Fitting a nanobody to a bacterial phosphatase

How do you hold on to a surface where greasy side chains, charged groups and exposed backbone lie side by side? The greasy parts reward burial, while the polar parts need new partners once water is pushed away. That is the problem posed by our target, a dual specificity protein phosphatase family protein from Betaproteobacteria.

The target sequence is: MSLKTVIFMGRIEAEAEPARSDWAVISLSEWGSETAKLKDGWYAVLRQEFHDIDQEMPDEPYVLFSEDQAREMIRFVETVEANGIDGILVHCRAGISRSAAVAKWIAGRYDLPFPEGYSLYNKHVFRVLLSAENL

The starting nanobody is: QVQLVESGGGLVQAGGSLRLSCAASGFTSSIYQVHWYRQAPGKEREWVAAIISLSGDTHYADSVKGRFTISRDNAKNTVYLQMNSLKPEDTAVYYCNVNEQSLSRPFETYWGQGTQVTVSS

Modelled complex:
Amino acid sequence: MSLKTVIFMGRIEAEAEPARSDWAVISLSEWGSETAKLKDGWYAVLRQEFHDIDQEMPDEPYVLFSEDQAREMIRFVETVEANGIDGILVHCRAGISRSAAVAKWIAGRYDLPFPEGYSLYNKHVFRVLLSAENL
Amino acid sequence: QVQLVESGGGLVQAGGSLRLSCAASGFTSSIYQVHWYRQAPGKEREWVAAIISLSGDTHYADSVKGRFTISRDNAKNTVYLQMNSLKPEDTAVYYCNVNEQSLSRPFETYWGQGTQVTVSS
């Protein structure tokens, strides 16, 4: 297995991180927000937009993480793993919920370390990834 | 290696306030999260609050929102938990926890030894 590490962080931290040509980035933003200004030189960058919610909010115009976004993300991860990259950096705005869910899924898929007892990850994002990986 | 020193616990009457401190040193990365957890006797460890290293963004458990404030003093490398309007159910050992991340290695997790908070009726 070539993938060695997955990490998750907030947007400001990700923008400050020096790029590594042997690392890929998954960059998560809220719908309609400006994209993160990542440094040049990452192996590959996947960008997606969805809100940090665990369920539909009937009175709010939130965009949930979708099955199509999950399939796209899974294909991206499988492609970068197959190309022998060392790690994946996942970020969202705060680095607590959405990016942690994606990192947890990657860590479970590839038997990588993930913070023991960390429970703050977005449950909807994690559940959709688990469901989609069987397709 | 990250070292964590907690202080500020004690006995306080319901409705009172305490400020916990977590002095941290030895970071090798600018990317880390500082969390407070608590554990009451016979219960599972419960997350309380978090602050993010560069952004300074803060997050709280629902049970403490509006009563607790996490903050940081960069000059002292110290994170605080200001606890107001304390209730007997806030009685617990409070732990400082750091998750440090780096592209050079997997994340590393550090825990303090805990500080007791006791809220009397």

Every structure and binding outcome here is a computational prediction, not a measurement. Numbering runs sequentially along each chain, without an antibody numbering scheme. A script chooses the mutations, always on the nanobody, and each variant is built on the running best and compared with it.

We begin with H35M, I52Y and P106T. His35 in CDR1 grazes target Tyr118 and Leu120, Ile52 in CDR2 rests on target Ile96, and Pro106 in CDR3 meets target Pro113. The combination is likely a major setback. No reliable complex emerges; tyrosine may crowd its site, or losing proline may loosen the loop.

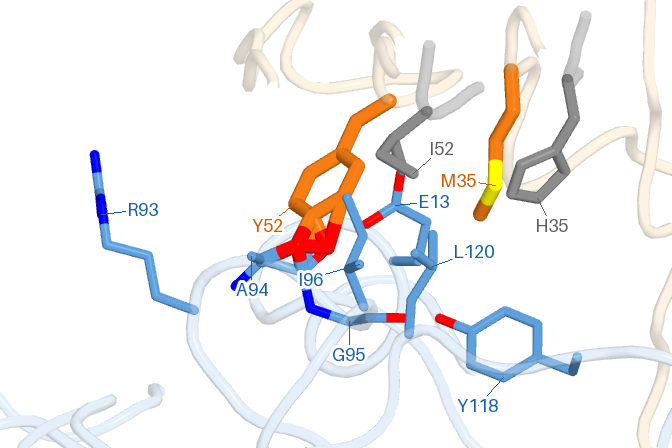
I52Y and H35M near target Ile96, Tyr118 and Leu120, with old side chains gray, new ones orange and target residues blue. These views use one predicted model apiece and draw its polar contacts as dashes; a bond that most other predictions lack is treated as absent in the text.

Now take D57F, where the CDR2 aspartate has no lasting target contact. Predicted binding stays about where it was. The ring reaches target Arg93 and Ala94, and binder Phe107 picks up target Ile7, but added contact brings no clear benefit. We keep the starting design.

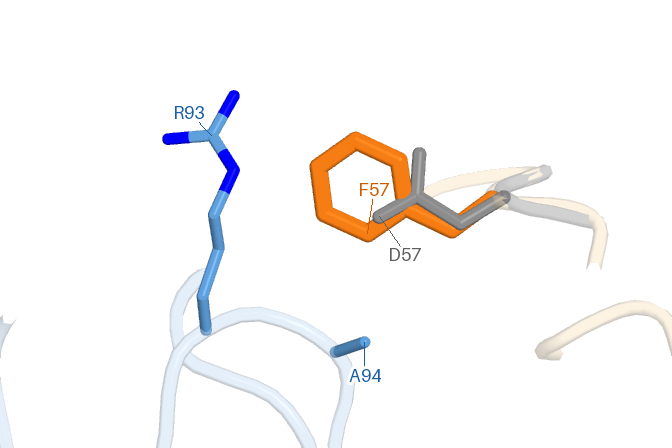
D57F beside target Arg93 and Ala94.

Next come L54I, S55D and L103R. In CDR2, Leu54 and Ser55 make backbone hydrogen bonds with target Glu13. In CDR3, Leu103 nestles among target Ile7, Glu17, Arg20, Trp23 and Trp42. These mutations leave a much weaker predicted binder, with no dependable placement. Aspartate near a glutamate and arginine in a largely greasy pocket are both plausible causes.

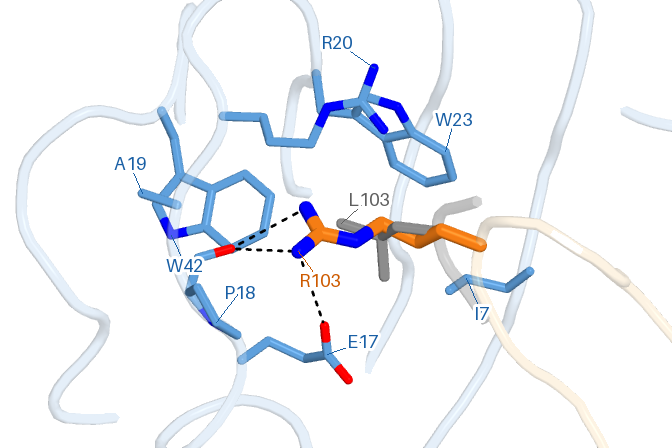
L103R among target Ile7, Glu17, Arg20, Trp23 and Trp42.

Consider L54K, D57F and F107I. Leu54 lies against target Glu13, Asp57 has no regular partner, and Phe107 covers target Pro113, Phe114 and Pro115. Relative to the running best, predicted binding improves. Lys54 keeps the Glu13 contacts, Phe57 meets Arg93 and Ala94, and Ile107 bridges Pro115 to target Ile7 and Phe8. Since D57F alone changed little, the other mutations probably matter, but we cannot separate them. All three carry forward.

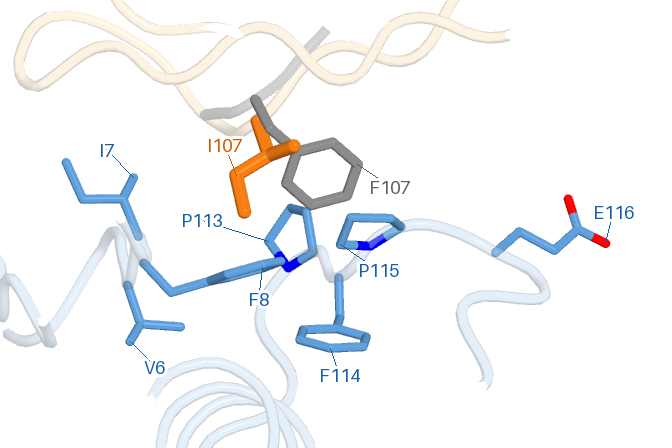
F107I between target Ile7, Phe8 and Pro115.

We turn to Q33I, S102I and L103W. Gln33 in CDR1 hydrogen-bonds to the backbone of target Gly95, Ser102 skims target Thr5, Ile7 and Trp23, and Leu103 occupies its pocket. In silico, this looks like a severe downgrade, and the model cannot settle on a complex. Isoleucine cannot replace glutamine's hydrogen bond, and tryptophan may overfill the pocket.

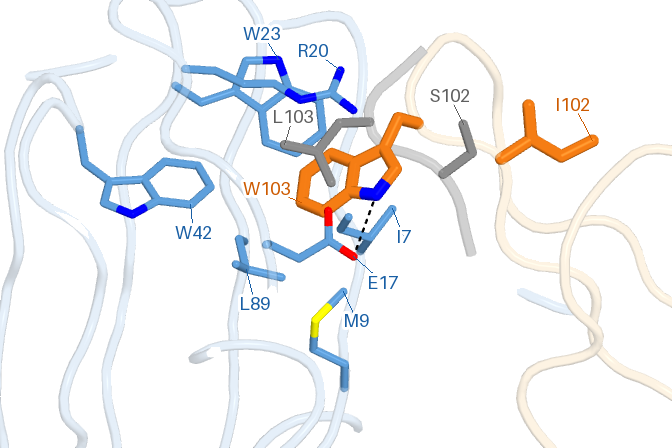
L103W and S102I near target Ile7, Trp23 and Trp42.

Then we have Q33K, H35W and S53Y. Gln33 bonds to target Gly95, His35 brushes target Ile96, Tyr118 and Leu120, and Ser53 hardly reaches target Glu13. This is likely a large step backward. No credible arrangement is found, perhaps because two bulky rings and a new charge are too much to accommodate.

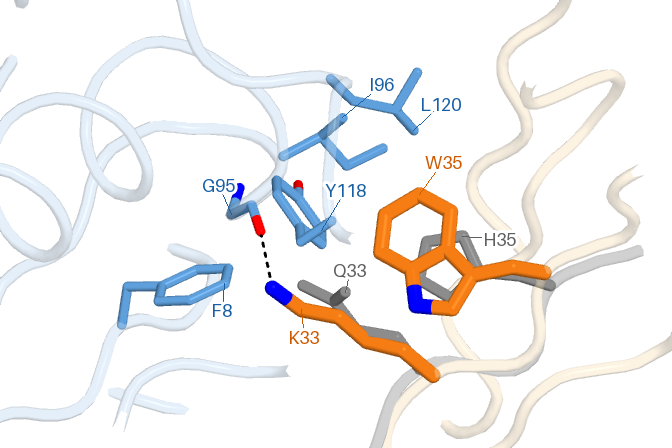
Q33K and H35W near target Gly95, Ile96, Tyr118 and Leu120.

What about H35T, F57M and S102D? His35 and Ser102 make only glancing contacts, while Phe57 leans on target Arg93 and Ala94. Here predicted binding gets better. Thr35 packs against target Leu120, Met57 retains phenylalanine's partners, and Asp102 stays peripheral. Binder Gln33 trades target Gly95 for a hydrogen bond to Tyr118, and framework Tyr37 bonds to the backbone of target Gly117. Binder Ile31 loses target Met9, and Lys54 loses its backbone bond to Glu13. The smaller threonine may let the target loop settle closer, though its role is not isolated. This becomes the running best.

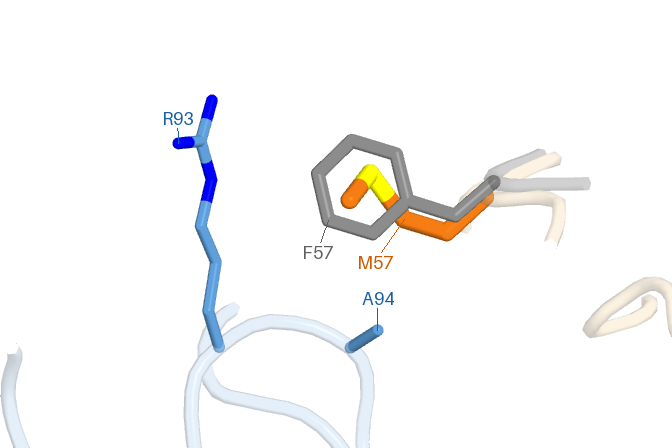
F57M against target Arg93 and Ala94.

Another variant combines I52S, D102G and L103P. Ile52 sits on target Ile96, Asp102 just reaches target Ile7, and Leu103 fills its pocket. The changes leave the nanobody a far weaker binder in the model, without a convincing complex. They remove hydrophobic bulk at two sites, and glycine followed by proline could reshape CDR3.

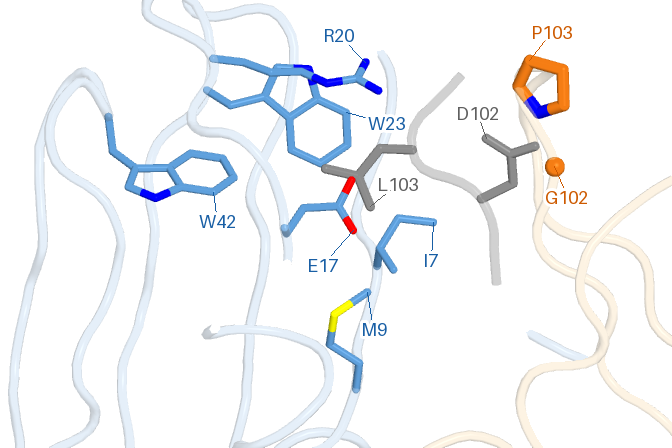
L103P and D102G, laid onto the earlier design's pose, near target Ile7, Trp23 and Trp42.

Now I107L, at the isoleucine spanning target Ile7, Phe8 and Pro115. Against the running best, predicted binding deteriorates. Leucine keeps only Pro115, and binder Tyr37 loses its backbone hydrogen bond to target Ser119 and its packing on Leu120. The two side chains are isomers, so shape is the likely explanation: branching close to the backbone seems to suit this gap.

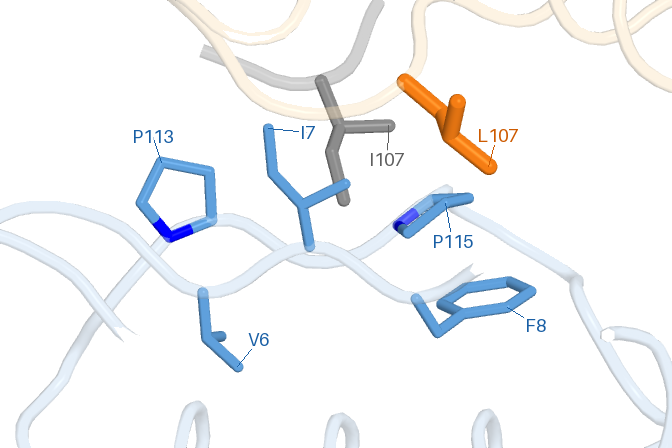
I107L near target Ile7, Phe8 and Pro115.

Take S55H, D102E and L103F together. Ser55 touches target Ile12 and makes a backbone bond with Glu13, Asp102 grazes target Ile7, and Leu103 is in its pocket. By calculation, this looks like a substantial downgrade. His55 touches Ile12 and Glu13 but lacks the hydrogen bond, Glu102 remains marginal, and Phe103 gains target Met9 while losing Trp42. The lost bond or an ill-fitting ring could be responsible.

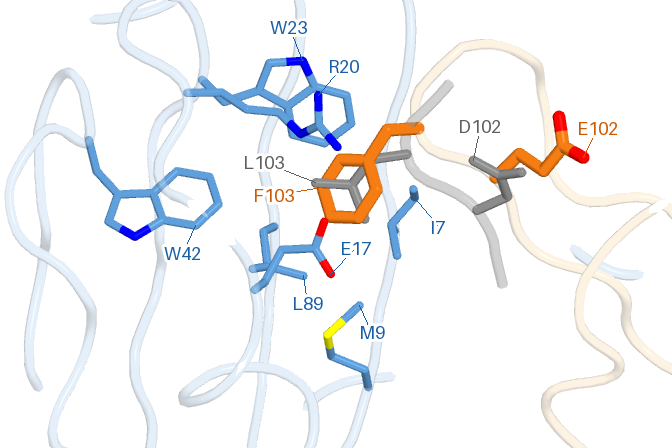
L103F and D102E near target Ile7, Met9, Trp23 and Trp42.

Next is K54S, where lysine lies against target Glu13 without a hydrogen bond. This is likely an improvement. Serine keeps the packing and adds a hydrogen bond to Glu13; elsewhere, binder Gln101 gains target Ile7 and Ser55 loses Ile12. A short, well-placed hydroxyl seems to serve this carboxylate better than a flexible positive charge. Ser54 joins the running best.

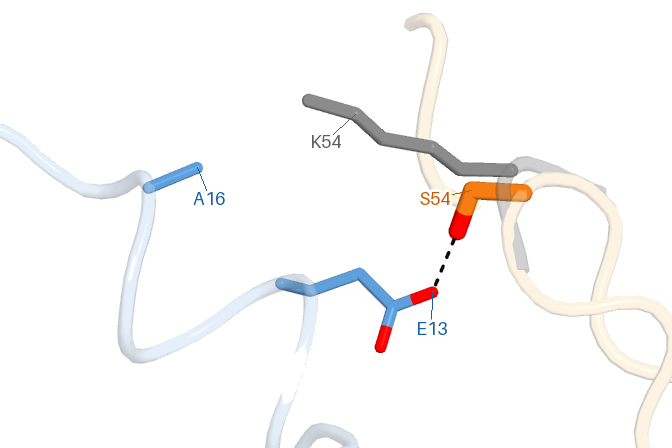
K54S beside target Glu13 and Ala16.

When it comes to L103Y, which alone replaces the leucine beside target Trp23 and Trp42, predicted binding gets much worse. The model offers no trustworthy complex. This mutation isolates the position, and suggests that the pocket cannot accommodate a long, rigid ring with a polar tip.

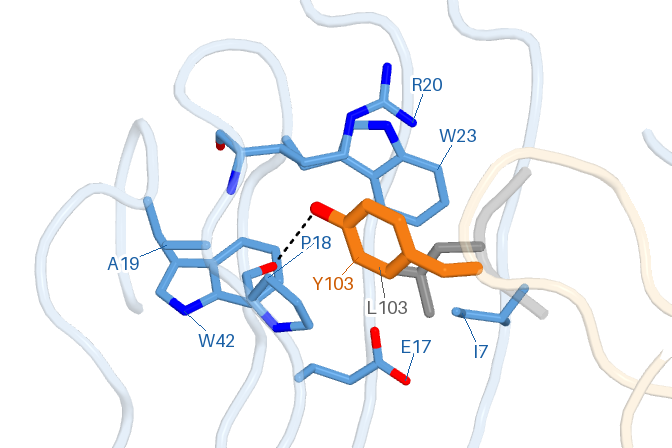
L103Y among target Ile7, Glu17, Arg20, Trp23 and Trp42.

T58Y changes a CDR2 threonine that scarcely meets target Ile96. It leaves a far weaker predicted binder. Tyrosine is just as marginal there, yet binder Ile31 loses target Glu13 and Leu103 loses Trp42. The local contacts do not explain so large an effect.

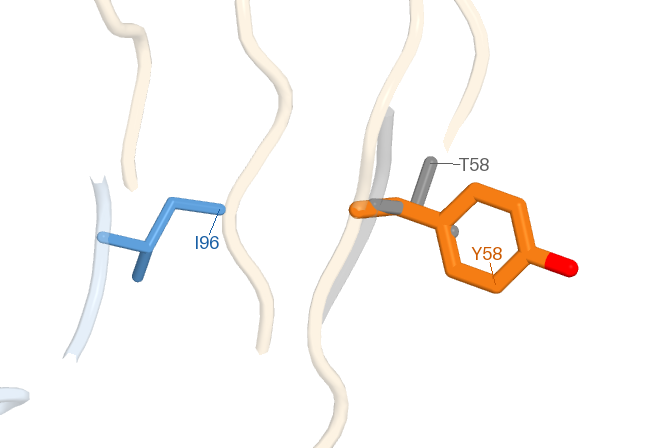
T58Y near target Ile96.

Consider I31D, I52V and R105K. Ile31 in CDR1 rests against target Glu13, Ile52 against target Ile96, and Arg105 in CDR3 skims target Thr5 and Ile7. Compared with the running best, predicted binding falls sharply, with no reliable placement. Aspartate may repel Glu13, and valine may fall short of Ile96.

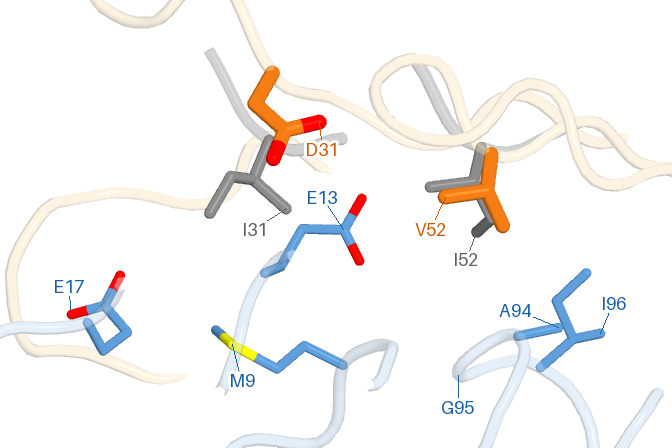
I52V and I31D, laid onto the earlier design's pose, near target Glu13, Glu17 and Ile96.

Now S54D, replacing the serine that hydrogen-bonds to target Glu13. In silico, it looks like a steep downgrade, and no convincing complex forms. Leucine, lysine and serine have all been accommodated here, so charge is the natural suspect: aspartate sets one carboxylate against another.

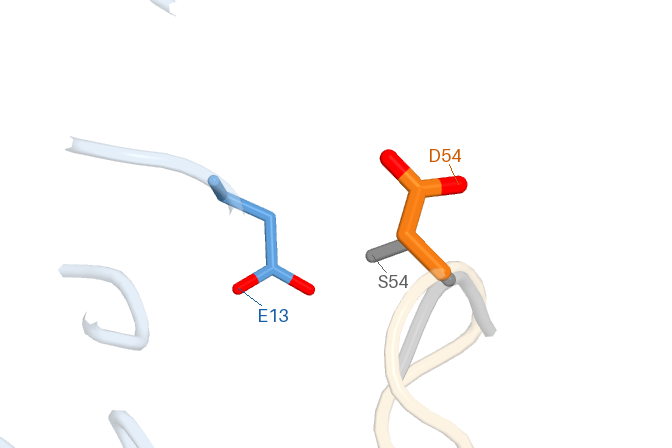
S54D beside target Glu13.

Here are S55G, L103M and P106L. Ser55 makes its backbone bond with target Glu13, Leu103 holds the pocket, and Pro106 touches target Pro113. Together they are likely a serious setback. Met103 keeps leucine's partners and adds a backbone bond to target Arg20, while Leu106 touches target Thr5 and Pro113. However, Gly55 loses steady contact, and binder Gln101 loses target Ile7. Introducing glycine and removing proline may loosen both loops, so we cannot single out methionine.

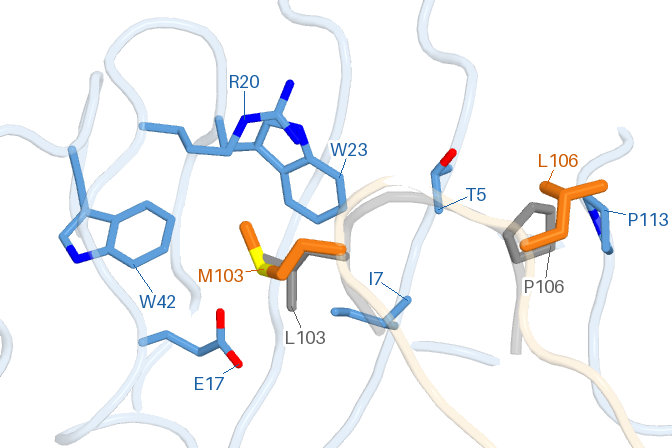
L103M and P106L near target Thr5, Trp23, Trp42 and Pro113.

We come to T109L, at a CDR3 threonine that lightly touches target Pro115 and Glu116. Predicted binding stays roughly where it was. Leucine packs against target Pro115, Gly117 and Tyr118, but binder Asn99 loses Pro115, and Gln101 loses Ile7 and its bond to the Phe8 backbone. The gains and losses appear to cancel, and Thr109 stays.

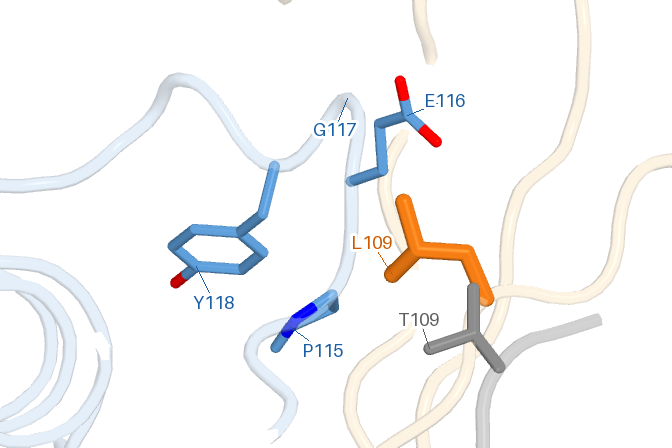
T109L beside target Pro115, Glu116, Gly117 and Tyr118.

The overall best is therefore the variant that introduced K54S. It differs from the start by H35T, L54S, D57M, S102D and F107I, and is predicted to bind far better, with a confidently modelled interface.

Its sequence is: QVQLVESGGGLVQAGGSLRLSCAASGFTSSIYQVTWYRQAPGKEREWVAAIISSSGMTHYADSVKGRFTISRDNAKNTVYLQMNSLKPEDTAVYYCNVNEQDLSRPIETYWGQGTQVTVSS

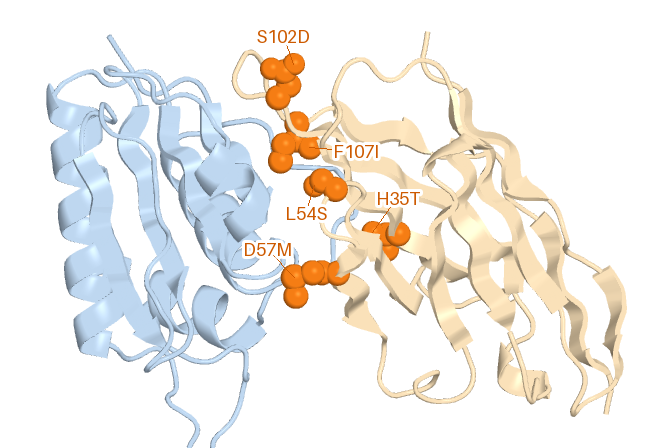
The final complex, with the target pale blue, the nanobody pale orange and side chains that differ from the start as orange spheres.

So what does this target want? In CDR3, the predictions favor leucine at 103 for the pocket around target Trp23 and Trp42, and isoleucine at 107 between target Ile7, Phe8 and Pro115. Binder Gln101 supplies a hydrogen bond to the Phe8 backbone, and Pro106 meets target Pro113. At target Glu13, the predictions favor a small hydrogen-bond donor at binder position 54, supported by Ser55 and Ile31.

The favored design also covers target Ile96 with Ile52 and His59, and Arg93 and Ala94 with Met57. It engages the target loop from Gly117 to Leu120 through polar Gln33 and Tyr37, compact Thr35 and aromatic Trp47, though no variant isolates any of these four positions.

The predictions argue against a negative charge facing Glu13, tyrosine at 58 or 103, and leucine at 107. Other replacements at 103, changes at 52 and 55, and large residues at 35 fared poorly only alongside other mutations, so those warnings are less certain. Extra hydrophobic contact at 57 or 109 brought no clear predicted gain on its own.